# A nanobody against muconolactone Delta-isomerase

The nanobody covers a patch of muconolactone Delta-isomerase where a helix lies beside several strands and loops, a surface that mixes arginines with hydrophobic side chains.

Target sequence: MTSHFIVQIELAAPDDLSAETLVSLRAQETVRARELAEAGALIRLWRIPTRWANIGLWAADDEAALRSTLDSLPLRSLMTITISPVVRHPSDPDGDCNQRTDQR

Starting nanobody: QVQLQESGGGLVQAGGSLRLSCAASGSSSSTKDMGWYRQAPGKEREQVAGIYKNGDTWYADSVKGRFTISRDNDTVYLQMNSLKPEDTAVYYCAADPDTAGLSGGQYIYWGQGTQVTVSS

A model of the two together, with the target as the first chain:
């Protein structure tokens, strides 16, 4: 059974993190995020304008599995994470929200 | 390594228009997301517009409807119409070369800035 979560991530680099280390970690993060998207764990990702932050729609078996996945992220130590479990709302304008996903 | 060069700033009367340009050099693959920021005296730097690799745009509420960001290859433009004295600021072009994954939104490359002064 797959559950869905809204995950908000805010990033901040500590003062003593070198630019070289940050660039390397960001490259690893890009690879990991692609893997999670291909596996269906990361479904949607939105940028929060003006901030080093994002909101995503994630899938996992449960919240513990989700937290284990998030803890594996290369940049985890720079992240403050908020997790909200969600289900489809009857008033979702997409009705059956999968129809728009099928249309792309 | 990306270098950003702004142009088009100047002095303009309220209600007037200016068009800022930002030319990026170095590598076209390193200019995936671009933005315009401004900093007025005594204020924090703020983003006023953004254009993403996929062509989507974003505008701060204070400039929405008056400013338009656009891109032509390695050059990003900010068309500023109906200018107000409160738009007076140094305007900076910024680029985020790595927009994939969960770490996007950190603009690494910055131009020197161009002054925009709007007189009443």
């Amino acid at each position: 059974m797959t559950s869905h979560f809204i995950v908000q991530i805010e990033l901040a680099a500590p003062d003593d993190l070198s630019a070289e280390t940050l660039v390397s970690l960001r490259a690893q993060e890009t690879v990991r995020a692609r893997e999670l998207a291909e596996a269906g764990a990361l479904i949607r990702l939105w940028r929060i304008p003006t901030r080093w932050a994002n909101i995503g729609l994630w899938a996992a078996d449960d919240e513990a599995a989700l937290r284990s996945t998030l803890d594996s992220l290369p940049l985890r130590s720079l992240m403050t994470i908020t997790i909200s479990p969600v289900v489809r709302h009857p008033s979702d304008p997409d009705g059956d929200c999968n129809q728009r996903t099928d249309q792309r | 390594q990306v270098q950003l060069q702004e142009s088009g700033g100047g002095l303009v009367q309220a209600g007037g228009s200016l068009r800022l340009s930002c030319a990026a050099s170095g590598s076209s693959s390193s200019t995936k997301d671009m933005g315009w920021y401004r900093q007025a005296p005594g204020k924090e730097r703020e983003q006023v517009a953004g254009i993403y690799k996929n062509g989507d745009t974003w505008y701060a509420d204070s400039v929405k409807g008056r400013f338009t960001i656009s891109r032509d290859n390695d050059t990003v433009y900010l068309q500023m119409n109906s200018l107000k004295p409160e738009d007076t600021a140094v305007y900076y072009c910024a680029a985020d070369p790595d927009t994939a994954g969960l770490s996007g939104g950190q603009y690494i490359y910055w131009g020197q800035g161009t002054q925009v002064t709007v007189s009443s």

Residues are numbered sequentially along each chain, without an antibody numbering scheme. All structures and outcomes here come from computer predictions assessed at the interface, and none is measured. Every mutation is in the binder, and each design is compared with the current lead, initially the starting nanobody.

## CDR3 and the surface beneath it

Suppose G105K and I108K are introduced. What happens to binding? It probably weakens sharply. In the lead, G105 grazes the target's R47, R51 and W52, and I108 grazes its R26. The mutant has no reliable pose, perhaps because both lysines bring positive charge toward arginines.

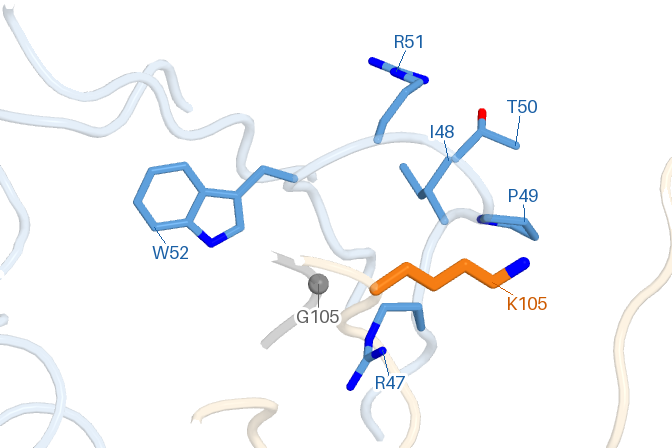
G105K laid onto the earlier pose near the target's R47, R51 and W52, with the old side chain gray, the new one orange and target residues blue. The close-ups each come from a single predicted structure, whose polar contacts are dashed; the text follows the consensus of the predictions, so the two can differ.

Consider D98E with L102K. Does the pair raise, lower or preserve predicted binding? It lowers it greatly, leaving no dependable pose. D98 hydrogen-bonds with the target's R26 and T30. L102 rests against the target's I9, E29, L45, W58 and L73 and makes a backbone hydrogen bond with its N54. Burying a charge in that largely hydrophobic pocket is a plausible cost, though the longer acid may contribute.

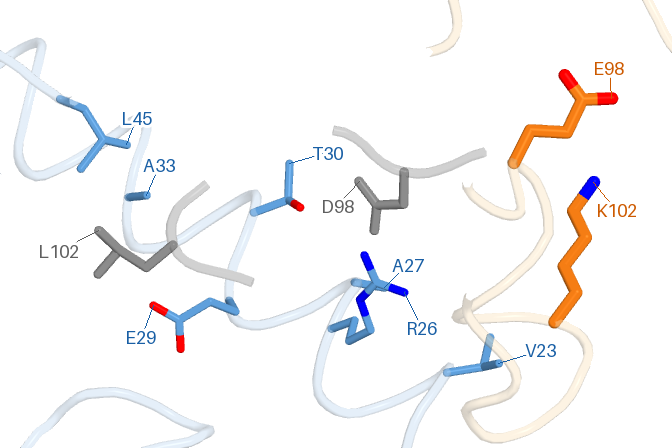
L102K and D98E laid onto the earlier pose, with the target's R26, E29, T30 and L45.

How do L102V and S103F look for binding? Very poor in the prediction, which cannot settle on a pose. The lead's S103 nestles against the target's R26, hydrogen-bonds to it, and makes backbone bonds with both R26 and W52. Phenylalanine lacks the hydroxyl and needs much more room, while valine may be too short to fill the leucine's pocket.

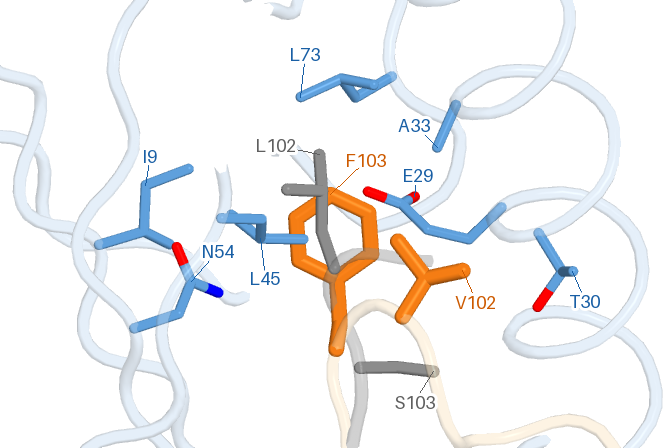
S103F and L102V, with the target's I9, E29, L45, N54 and L73.

## Around the target's R26 and R47

Is D33H with S103Y an upgrade? No, it is a large predicted downgrade, with no trustworthy pose. D33, in CDR1, forms a salt bridge with the target's R47, which a mostly neutral histidine is unlikely to replace. Tyrosine keeps a hydroxyl at position 103, but holds it much farther out than serine does.

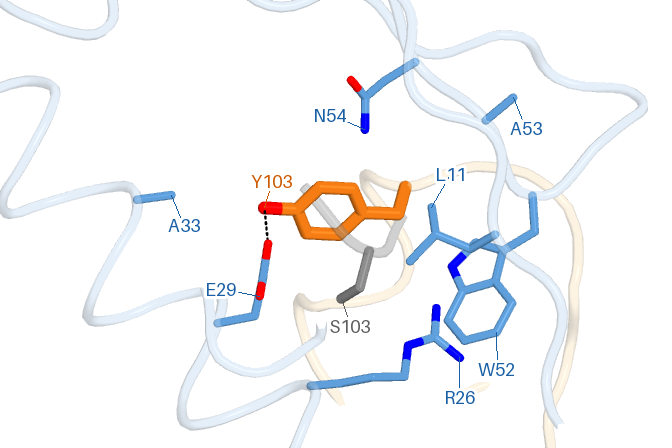
S103Y, with the target's L11, R26, E29 and W52.

What if the binder takes G101L and S103D? Binding is expected to fall steeply, and the pose becomes uncertain. G101 only brushes the target's T30, A33 and L45, so there may be no room for leucine. Aspartate might seem a good partner for the target's R26, but it may not reproduce serine's close hydrogen bonding.

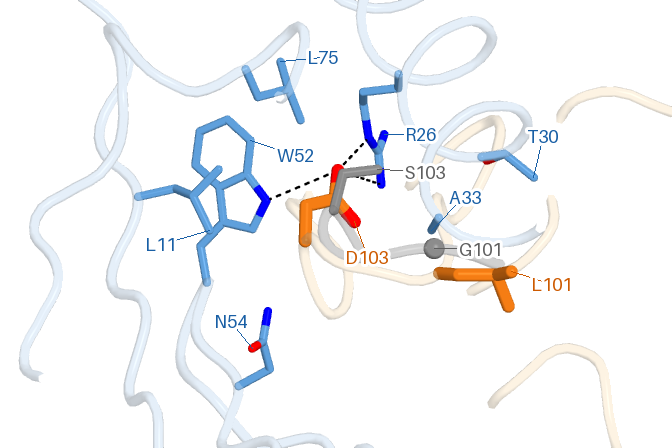
S103D and G101L, with the target's R26, T30, A33 and W52.

Take D98F and T99S. Which way does predicted binding move? Strongly upward, and this design becomes the current lead. Position 98 trades its hydrogen bonds with the target's R26 and T30 for packing against V23, R26 and A27. Where T99 only skimmed the target's R47, S99 makes a backbone hydrogen bond with it, and the binder's Q106 gains one with R26. The ring probably suits the nonpolar face of this helix, including the arginine's hydrocarbon stem, but neither mutation can claim the gain alone.

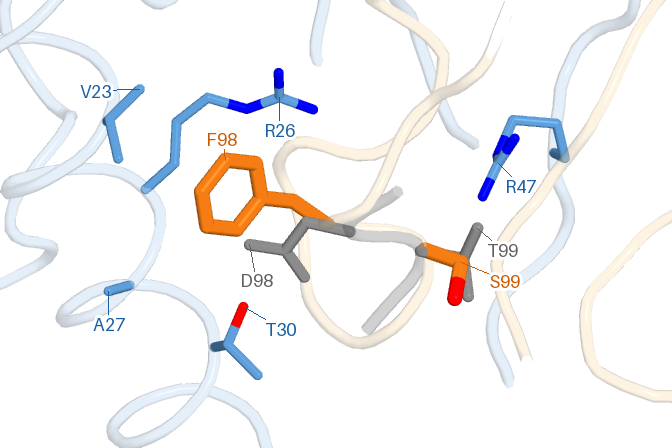
D98F and T99S, with the target's V23, R26, A27, T30 and R47.

How do A100Y and S103W look on this lead? Modelled binding deteriorates badly, and no convincing pose emerges. A100 makes a backbone hydrogen bond with the target's T30, while S103 sits close against its R26. Two large rings in place of small side chains may stop the loop from seating.

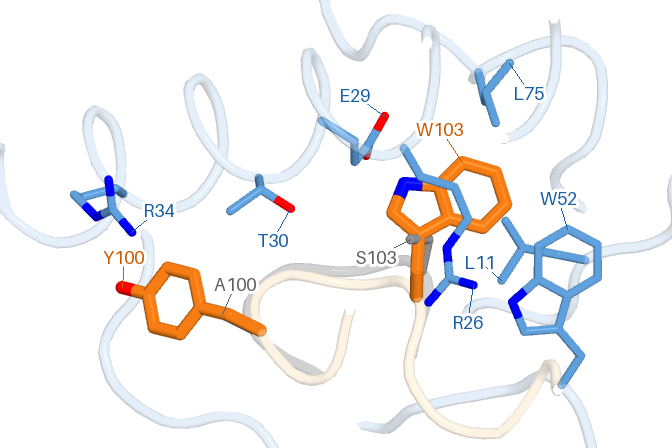
S103W and A100Y, with the target's R26, E29, T30 and W52.

Is D33L with S99N a step up? No, the prediction is a long step down, without a reliable pose. Both original residues engage the target's R47, D33 through its salt bridge and S99 through a backbone bond. Leucine cannot pair with that charge, and asparagine may disturb the loop's fit.

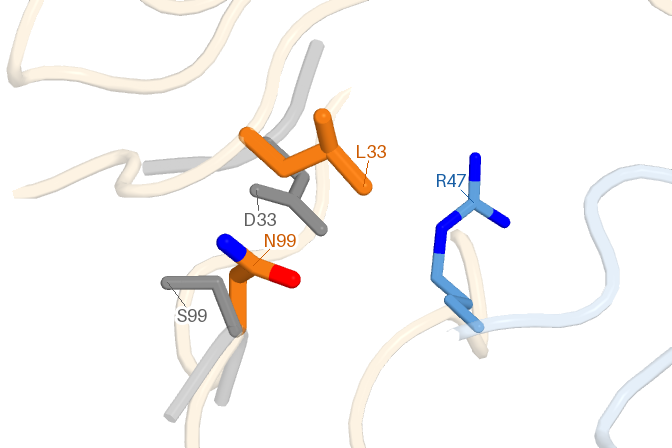
S99N and D33L, with the target's R47.

Suppose G101F and S103D go in together. What becomes of binding? It probably weakens a great deal, and the pose is unresolved. As with leucine, a bulky group replaces a glycine lying close to the target's helix, while serine's hydroxyl by R26 is lost. Both designs containing S103D also alter G101, so the effects cannot be separated.

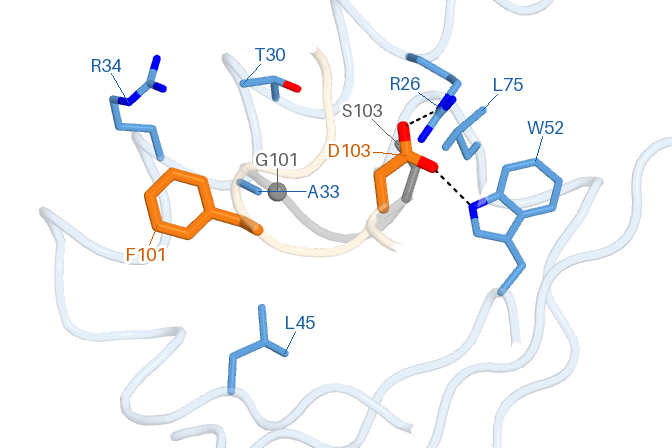
S103D and G101F, with the target's R26, T30, A33 and W52.

Consider S99K with G105Y. Does predicted binding rise, fall or hold? It falls a long way, with no credible pose. Lysine puts a positive charge where S99 bonds with the target's R47. Tyrosine may crowd the spot where G105 lightly meets the target's R26, R47, R51 and W52.

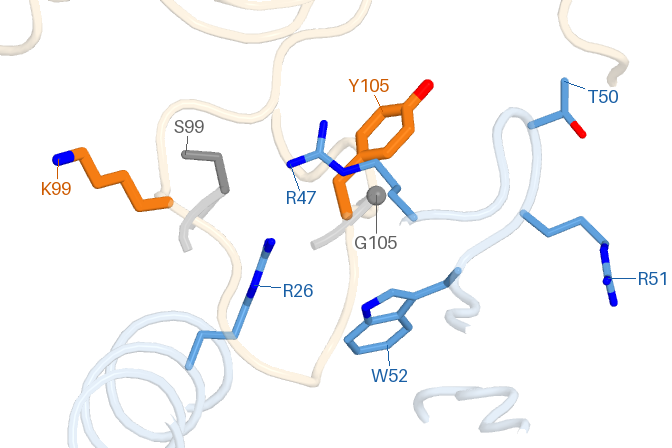
G105Y and S99K, with the target's R26, R47, R51 and W52.

## Along the target's T30 and W52

How do A100N and G105W look for binding? Much worse in the prediction, although a pose is retained. N100 keeps the backbone bond with the target's T30, and W105 packs against its R47 and P49, where glycine made only glancing contact. These contacts do not explain the loss, and they show that extra packing need not help.

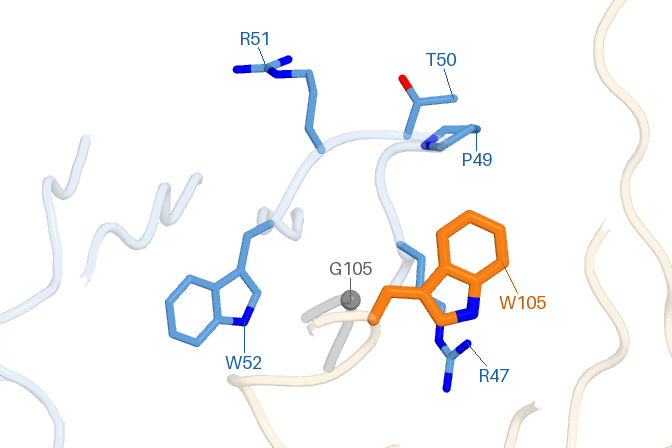
G105W, with the target's R47, P49, T50 and W52.

Is L102K with Q106I an upgrade on the current lead? No, it is a severe predicted downgrade, and the pose cannot be trusted. Lysine again replaces the leucine in the hydrophobic pocket. Q106 lies against the target's W52 and makes a backbone bond with its R26, an arrangement that a branched, nonpolar isoleucine may upset.

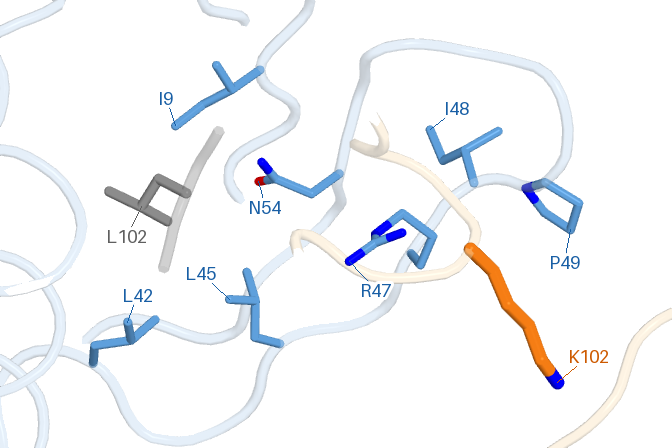
L102K laid onto the earlier pose, with the target's I9, L45, R47 and N54.

Suppose G104D and G105D are introduced. What happens to binding? It is likely to drop sharply, with no clear pose. Both glycines skim the target's R26, R47 and W52, so acids might look attractive here. Glycine's small size and backbone freedom may matter more than matching charge.

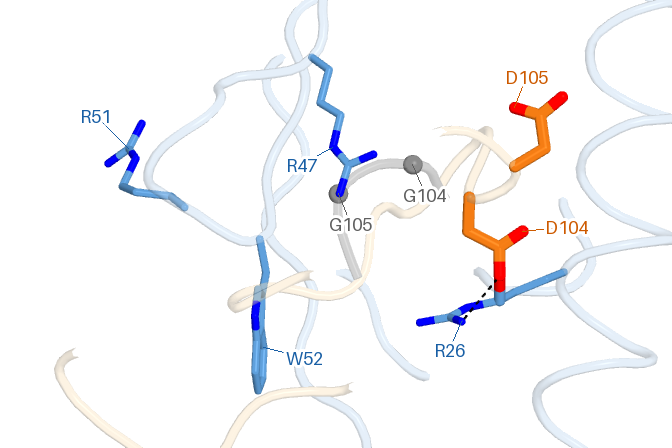
G104D and G105D, with the target's R26, R47, R51 and W52.

Consider A100L with Q106N. Does the pair raise, lower or preserve predicted binding? It raises it, and this design takes over as the current lead. L100 keeps the backbone bond with the target's T30. N106, like glutamine, packs against the target's W52 and makes a backbone bond with its R26. The unchanged contacts leave the gain unexplained, and it could come from either mutation or both.

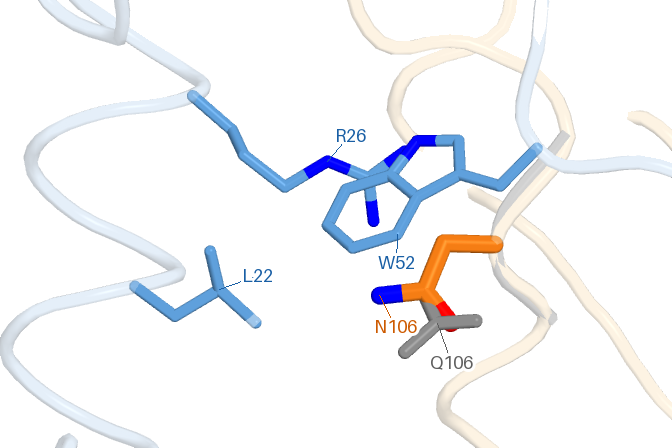
Q106N, with the target's L22, R26 and W52.

## The nonpolar contacts of CDR2 and CDR3

How do K32Y and W58Y look for binding? Poor, as predicted binding declines. Position 32 has no consistent target contact as lysine or tyrosine. The binder's W58, in CDR2, rests on the target's P49 and T50, and Y58 does too. The smaller ring may cover them less well, though an indirect effect of K32Y is possible.

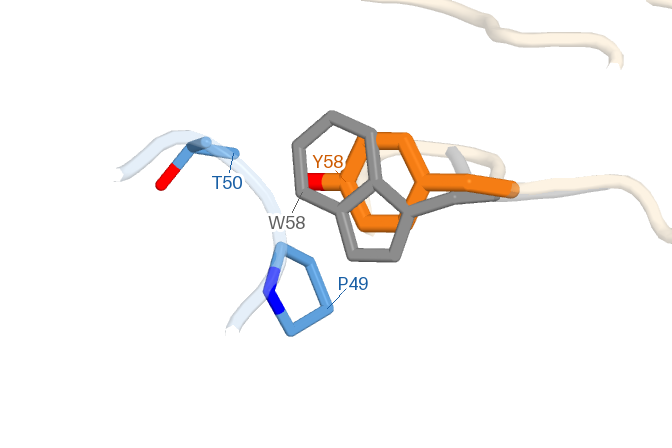
W58Y, with the target's P49 and T50.

Is F98L with L102N an improvement? No, it is a major predicted setback, with no dependable pose. F98 covers the target's V23, R26 and A27, while L102 in this lead sits against the target's E29, A33, L45, W58 and L73. Leucine offers the helix less surface than phenylalanine, and polar asparagine probably suits the pocket poorly.

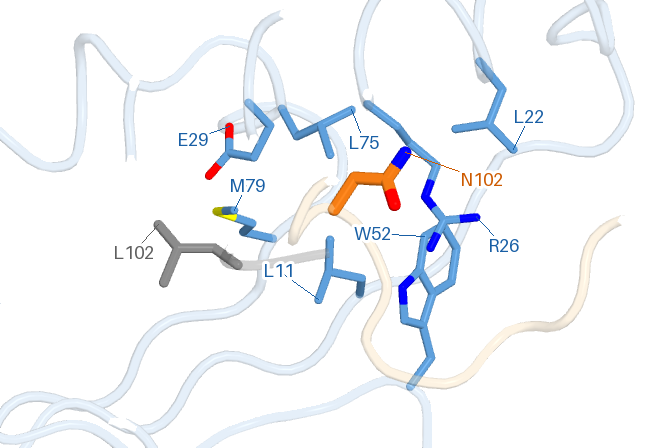
L102N laid onto the earlier pose, with the target's L11, R26, E29 and W52.

## What the target wants

The best design carries D98F, T99S, A100L and Q106N. It is predicted to bind far better than the starting nanobody, with a confidently modelled interface.

Final sequence: QVQLQESGGGLVQAGGSLRLSCAASGSSSSTKDMGWYRQAPGKEREQVAGIYKNGDTWYADSVKGRFTISRDNDTVYLQMNSLKPEDTAVYYCAADPFSLGLSGGNYIYWGQGTQVTVSS

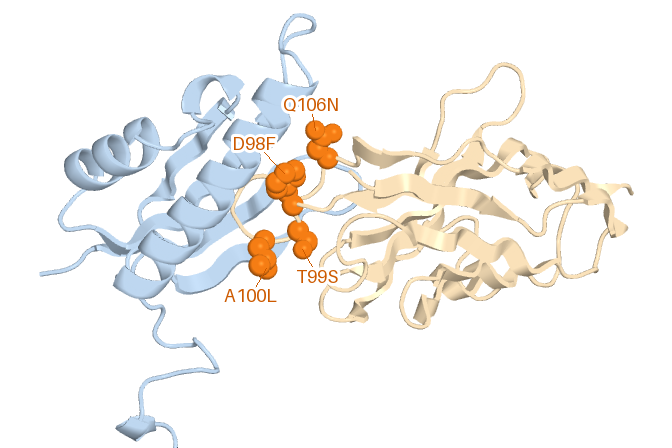
The whole final complex, with the target pale blue, the binder pale orange and the side chains that differ from the start as orange spheres.

The predictions favor a binder that works mainly through CDR3, with leucine at 102 in the hydrophobic pocket, an aromatic ring at 98 on the helix, and a small serine at 103 bonding with the target's R26. The binder's acids D33 and D96 pair with the target's R47 and R26 respectively, and its W58 covers the target's P49 and T50. Serine at 99 and leucine at 100 make backbone bonds with the target's R47 and T30, while asparagine at 106 lies against its W52.

The predictions also favor keeping the glycines at 101, 104 and 105. They argue against bulk or charge at 103, a shorter or polar residue at 102, losing the acid at 33, and lysines near the target's arginines. Because mutations come in pairs throughout, each single-position preference remains an inference.